# Minibinder variants against a Streptomyces STAS domain-containing protein

The target was a STAS domain-containing protein from Streptomyces: MAFDISLGINGSTTVVRLEGELNDREVQSLRRVVDQAVAQGPRRLVVDVHALDALVPAGLRCLAFAQQHLPATSHIVIEGASPVLHDRLRLAGLDRSMTIVVRDEQLVGV

The starting minibinder was: MRYVAKVRTTDYKEAVRLMAFNLERFLSPEDAELFRKALSKVSPDDPDAVLNVIIRIMAERGMSGFPVYKASGKGVEQIAEIEIEYLN

Predicted starting complex, target first:
């Protein structure tokens, strides 16, 4: 699946959507989007990962960068985390400063 | 209230998809639920129908519009914009 990143900005809310597999080749694109999202200084940053299939460690560090460079009054929400991604965010300690919403389980055929 | 909606884009179907996605996250939880319900009544593969829902919700809430960006090989580029101009 092709990797894709979009950015939405309205008022104090910024939305980043990640789709597909973020491997090492796509990390630079994620960094550029995160840099721009942080530059907006949003009070709420939504990172939607419902369609994200894989994220390499360097990609996780990009999300950590956003946390480090936004003030404590800014709210970062990760929406649609798979259980695997949720566990990785917890192991990285990012769940202490971000709100992580786990993706609805779709048990097709179960 | 009367209004004119303007959409500028080079990739209409993708722009409408991302506008709907972003709008849901810009709206309050209550309005987002109303928006999701209205969207469920149209085909997601019909960008005109989806756009009509977007415009109606935005107009009912007095929203002025927003840009849509995507990452590319050249950086982060604006691929679309929706604007609502309100008329007296």
């Amino acid at each position: 699946m092709a990797f894709d990143i979009s950015l939405g900005i309205n008022g104090s809310t910024t939305v980043v959507r990640l789709e597909g597999e973020l491997n090492d080749r796509e990390v630079q694109s994620l960094r550029r989007v995160v840099d721009q999202a942080v530059a907006q200084g949003p009070r709420r940053l939504v990172v939607d990962v419902h369609a994200l299939d894989a994220l390499v460690p360097a990609g996780l560090r990009c999300l950590a960068f956003a946390q480090q460079h936004l003030p404590a009054t800014s709210h970062i929400v990760i929406e649609g985390a798979s259980p695997v991604l949720h566990d990785r965010l917890r192991l990285a300690g990012l769940d202490r400063s971000m709100t992580i919403v786990v993706r609805d389980e779709q048990l097709v055929g179960v | 209230m009367r209004y004119v909606a303007k959409v500028r884009t080079t990739d209409y179907k993708e722009a409408v998809r991302l506008m709907a996605f972003n709008l849901e996250r810009f709206l309050s939880p209550e309005d987002a639920e109303l928006f999701r319900k209205a969207l469920s009544k149209v085909s997601p593969d019909d960008p005109d129908a989806v756009l009509n829902v977007i415009i109606r919700i935005m107009a009912e809430r007095g929203m002025s519009g927003f840009p849509v960006y995507k990452a590319s090989g050249k950086g982060v580029e604006q691929i679309a914009e929706i604007e609502i101009e309100y008329l007296n």

All structures and binding effects described here are computed estimates, which only experiments could confirm.

1. The first trial changed the binder's F to E at position 21 and Y to I at position 69. Predicted affinity fell sharply, and the variant could not be placed reliably. Binder F21, in the first helix, had rested against target V15, R17 and D48, while Y69, in the binder's second strand, covered target L7. A glutamate near target D48 may have been repelled, but either mutation could have been responsible.

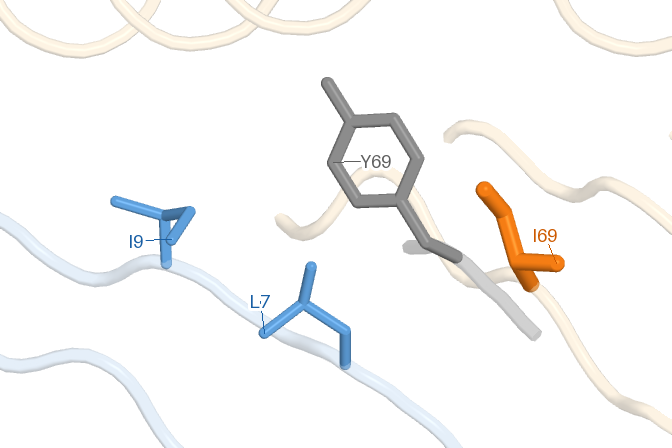
Y to I at position 69, with the old side chain in gray, the new one in orange and target L7 and I9 in blue. Dashes in these pictures mark polar contacts in a single prediction; some don't hold up in repeat predictions, and the text doesn't count them.

2. With R to L at position 17 and G to Q at position 65, the modelled interface deteriorated badly from the start. No convincing binding mode remained. Leucine could not keep binder R17's salt bridge to target E19, though the added bulk at binder loop position 65, beside target N10, may also have mattered.

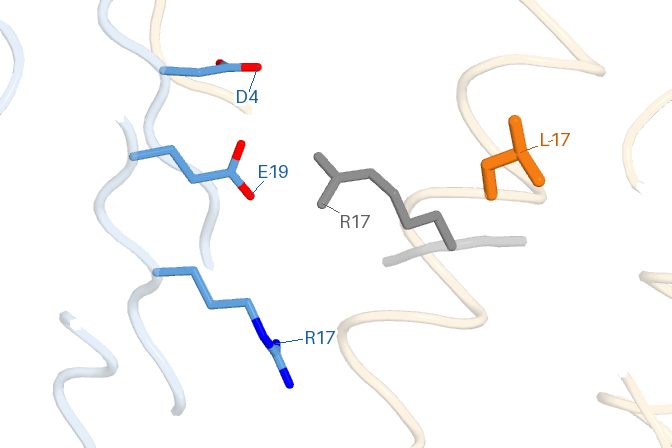
R to L at binder position 17, with target D4, R17 and E19.

3. Y to G at position 69, made alone, was predicted to destabilize the complex greatly, leaving its geometry uncertain. Binder Y69 had held target L7 through both a backbone hydrogen bond and side-chain packing. Glycine can still make that bond, so the likely costs were lost packing and a floppier strand.

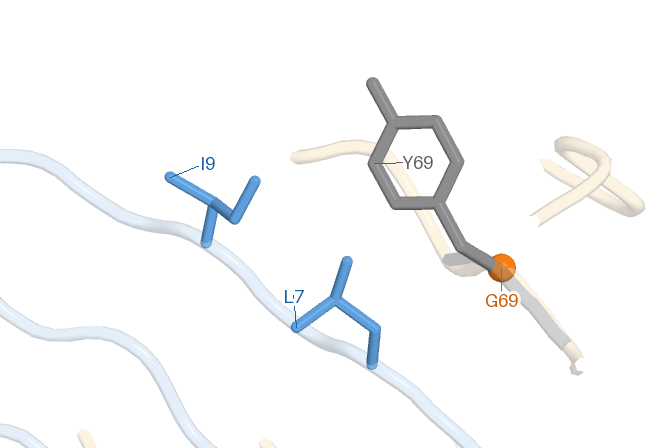
Y to G at position 69, beside target L7 and I9.

4. E to K at position 14 came with A to I at position 71, and the predicted effect was strongly negative. The binder found no dependable placement. Lysine should have relieved the repulsion between binder E14 and target D4, which casts suspicion on the isoleucine without proving it responsible. Binder A71 had paired backbone to backbone with target I5, where a branched side chain might not fit.

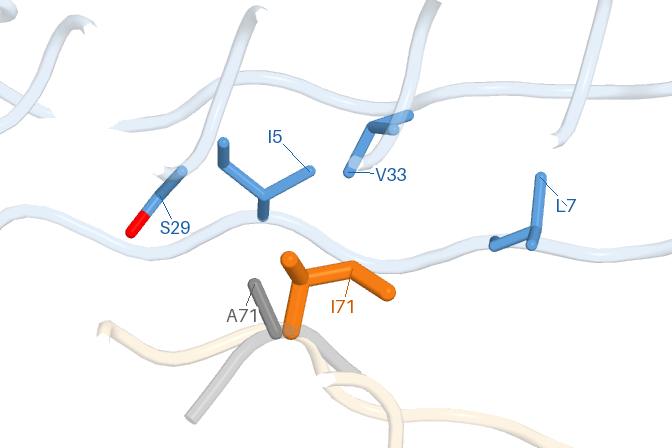
A to I at position 71, with target I5, L7, S29 and V33.

5. Mutating F to Y at position 26 and P to F at position 67 was expected to reduce affinity substantially, and the binder docked differently. Binder F26 had lain across target G8, I9, N10, T13 and V15; tyrosine kept only G8 and V15, hydrogen bonding to the G8 backbone. Binder F67 paired with target L7, the former partner of binder Y69, suggesting that the strand had slipped.

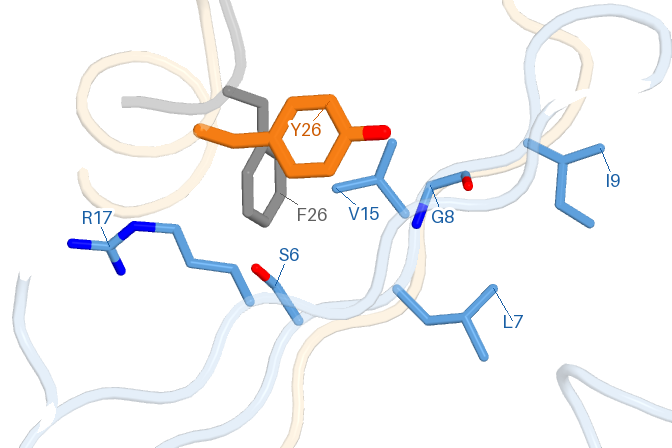
F to Y at position 26, with the old binder overlaid on the new pose near target G8, I9 and V15.

6. After R to K at position 17 and F to P at position 21, predicted affinity fell steeply, with no well-defined complex. Lysine preserved the charge facing target E19. Proline seemed the likelier cause, since it removed the ring lying against target V15, R17 and D48 and tends to break helices.

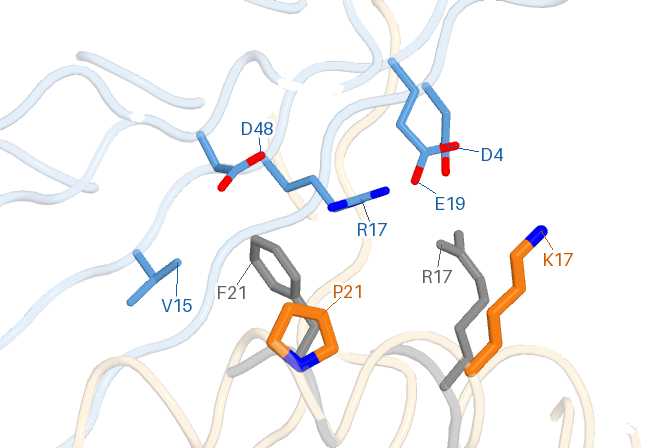
R to K at position 17 and F to P at position 21, overlaid on the earlier pose near target V15, R17, E19 and D48.

7. R to L at position 25 made the modelled interface deteriorate severely. Binder R25 had formed salt bridges with target D48 and E79, and the leucine variant had no reliable docking. A short, purely hydrophobic side chain apparently could not satisfy this acidic patch.

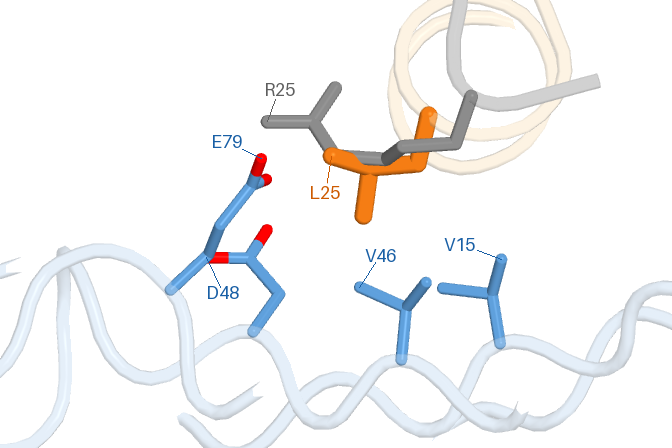
R to L at position 25, facing target V15, V46, D48 and E79.

8. F to I at position 21 together with N to A at position 22 had a large negative predicted effect. Isoleucine still touched target R17 but lost V15 and D48, and alanine gave up glancing contacts with target L7, G8 and V15. Isoleucine's branching near the backbone may have suited the helix poorly, but the two effects could not be separated.

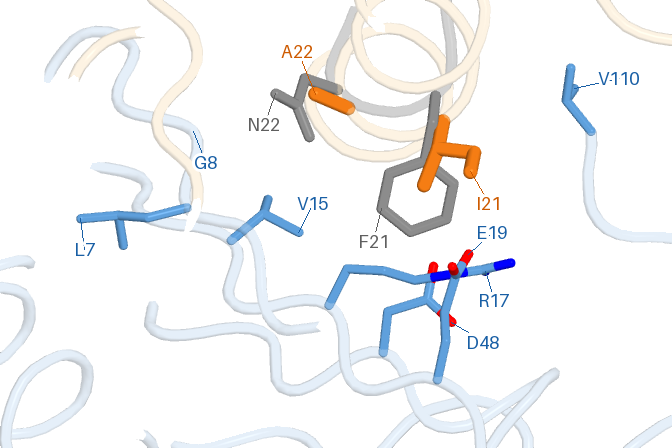
F to I at position 21 and N to A at position 22, with target L7, G8, V15, R17 and D48.

9. F to Y at position 26, now paired with P to D at position 67, was predicted to destabilize the complex severely. No trustworthy arrangement emerged. The tyrosine hydroxyl may have been unwelcome around target G8 and V15, though the partner mutation also put a charge beside target G8 and I9.

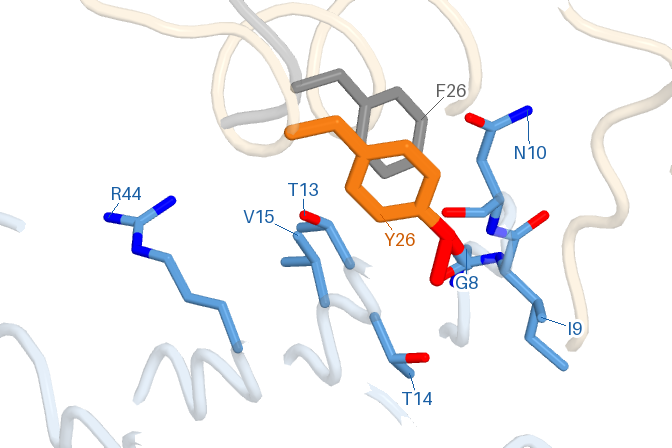
F to Y at position 26, over target G8, I9, N10, T13 and V15.

10. With F to L at position 21 and E to V at position 77, predicted affinity rose, and this variant replaced the start as the best design so far. Binder L21 lost target V15 and D48 but leaned on target R17 and added a backbone hydrogen bond to it. Binder K74 gained a backbone hydrogen bond to target R32. Binder position 77, in the third strand, made no lasting target contact before or after. Leucine may have suited the helix and valine the strand, but neither was tested alone.

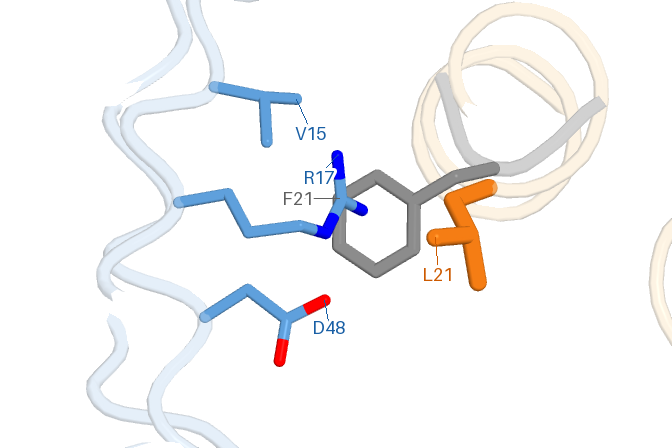
F to L at position 21, with target V15, R17 and D48.

11. V to L at position 68, added to that design, was expected to reduce affinity. Valine had only brushed target L7, and leucine grazed target S6, L7 and G8. Elsewhere, binder R17 gained a salt bridge to target D4, while binder R25 lost its contacts with target R44 and V46. These mixed shifts gave no clear explanation.

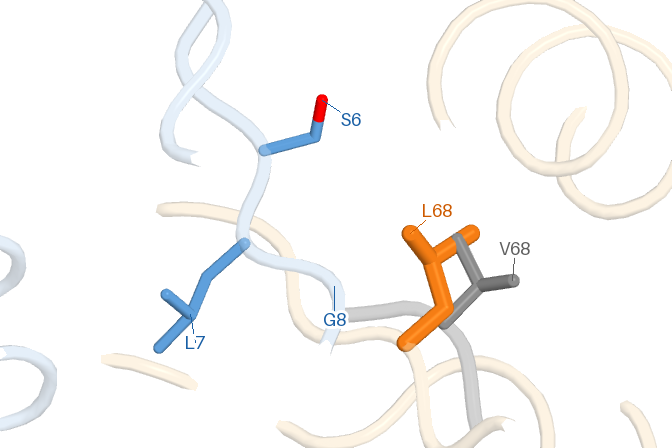
V to L at position 68, alongside target S6, L7 and G8.

12. R to S at position 17 and A to V at position 71 sent predicted affinity far down, and the binder's placement became uncertain. Serine could not replace the salt bridge to target E19, and valine may have crowded the backbone pairing with target I5. Either could account for the fall.

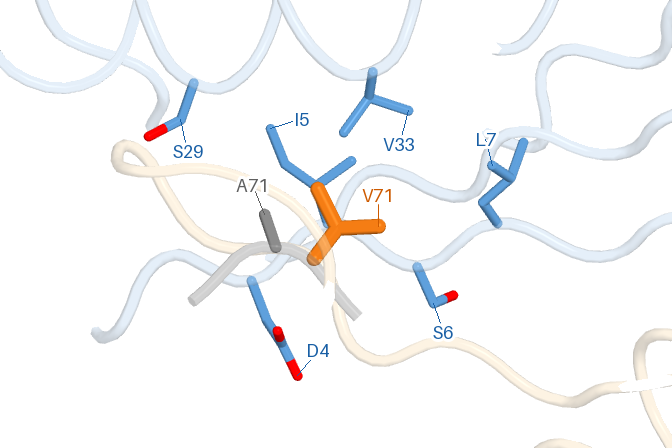
A to V at position 71, overlaid on the earlier pose near target I5, L7, S29 and V33.

13. On changing R to Y at position 25, the modelled interface improved, and the mutation was carried forward. Tyrosine gave up the salt bridges to target D48 and E79 and a hydrogen bond to target H50. However, it lay against target V15, V46, D48 and E79, hydrogen bonded to D48 and kept the backbone hydrogen bond to target R44. It also removed a positive charge near target R17, and binder F66 came into contact with target N10. Given the earlier leucine result, this site seemed to favor a long side chain with a polar tip.

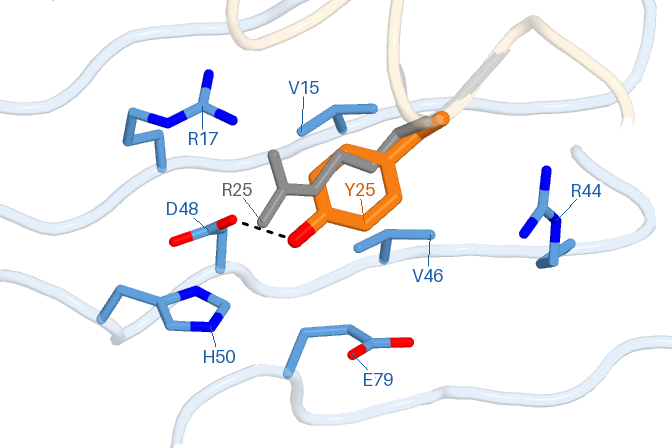
R to Y at position 25, among target V15, R17, R44, V46, D48 and E79.

14. Y to H at position 25 and F to H at position 66 were predicted to destabilize the complex greatly relative to the best design so far. No credible docking survived. Histidine probably lacked tyrosine's reach toward target D48, but the simultaneous loss of the phenyl ring against target N10 may have contributed.

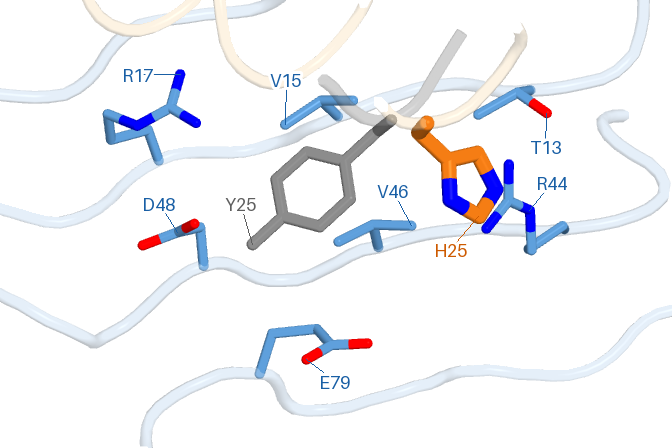
Y to H at position 25, overlaid on the earlier pose near target V15, V46, D48 and E79.

15. For R to V at position 17 alone, the predicted effect was negative. The salt bridge to target E19 disappeared, and valine found no stable partner. Binder L21 and N22 also lost their hydrogen bonds to target R17, suggesting that the binder's arginine had helped seat this stretch of helix.

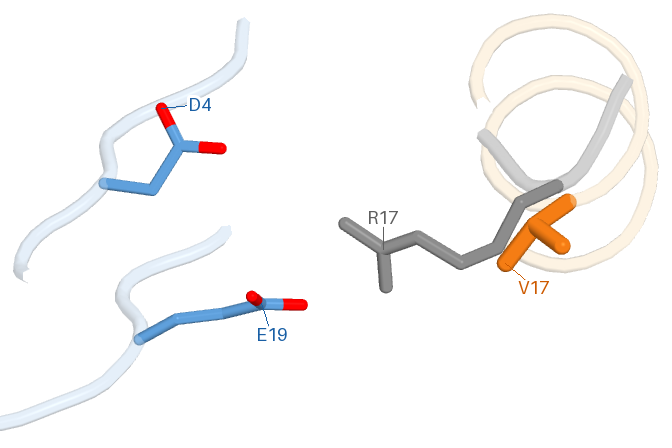
R to V at binder position 17, near target D4 and E19.

16. Combining F to M at position 26 with K to F at position 70 was expected to reduce affinity drastically, and the binding mode was unresolved. Flexible methionine may have covered the surface around target G8 less well than a flat ring. The other mutation removed binder K70's salt bridge to target D4, so the cause remained ambiguous.

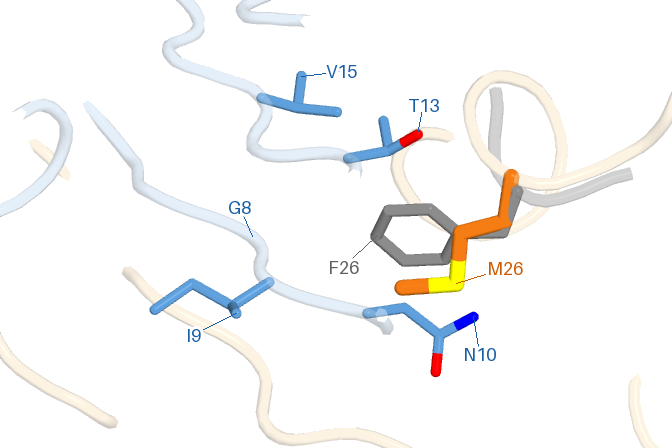
F to M at position 26, overlaid on the earlier pose near target G8, I9, N10, T13 and V15.

17. With L to P at position 18, the modelled interface deteriorated sharply. Binder L18 had sat against target S6, whereas proline only skimmed target R17. Binder E14 no longer lay near the like charges of target D4 and E19, but lost packing and a distorted helix probably outweighed that relief.

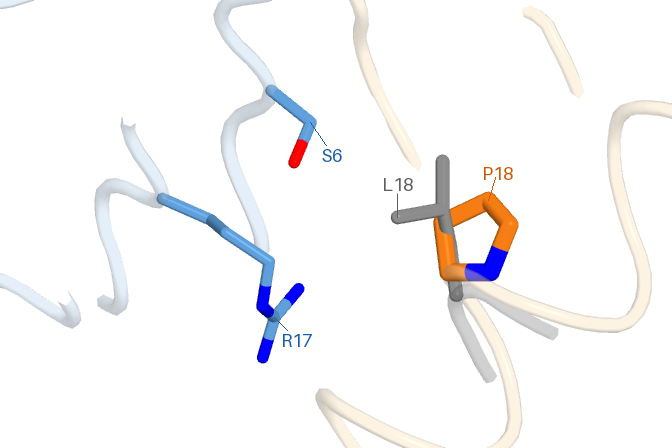
L to P at position 18, with target S6 and R17.

The best design overall came from trial 13 and carried F to L at position 21, R to Y at position 25 and E to V at position 77. Its interface was modelled with confidence, and its predicted affinity was far above that of the start.

Its sequence was: MRYVAKVRTTDYKEAVRLMALNLEYFLSPEDAELFRKALSKVSPDDPDAVLNVIIRIMAERGMSGFPVYKASGKGVVQIAEIEIEYLN

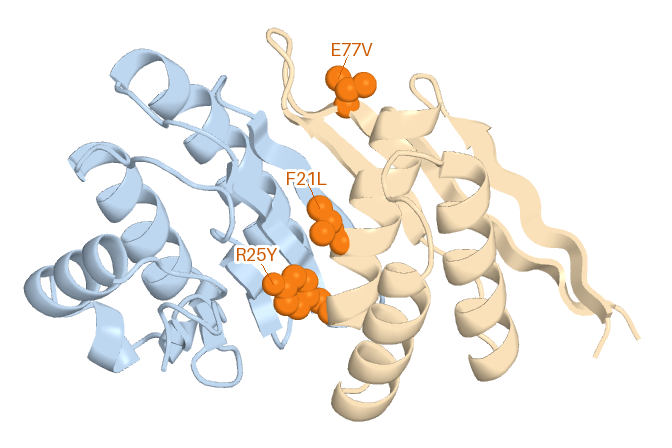
The final complex, with the target in pale blue, the binder in pale orange and side chains that differ from the start as orange spheres.

Against this target, the predictions favor a binder that pairs a strand with the target's sheet and lays a helix across it. On the strand, binder Y69 and A71 make backbone hydrogen bonds to target L7 and I5, apparently preferring a substantial side chain at 69 and, less certainly, a small one at 71. Nearby, binder K70 offers a positive charge to target D4, binder F66 meets target N10, and binder V76 rests against target R32, V33 and Q36.

On the binder's helix, the predictions favor arginine at 17 for target E19, leucine at 18 for target S6, and leucine at 21 for target R17, although L21 was only seen together with binder V77. They also favor tyrosine at 25, combining packing with a hydrogen bond to target D48, and phenylalanine at 26 over target G8 and V15. They argue against proline in this helix, glycine at 69, leucine at 25 or 68, and loss of the charge at 17. Branched residues at 71 and replacements for binder F26 also look unfavorable, though that evidence comes only from paired mutations.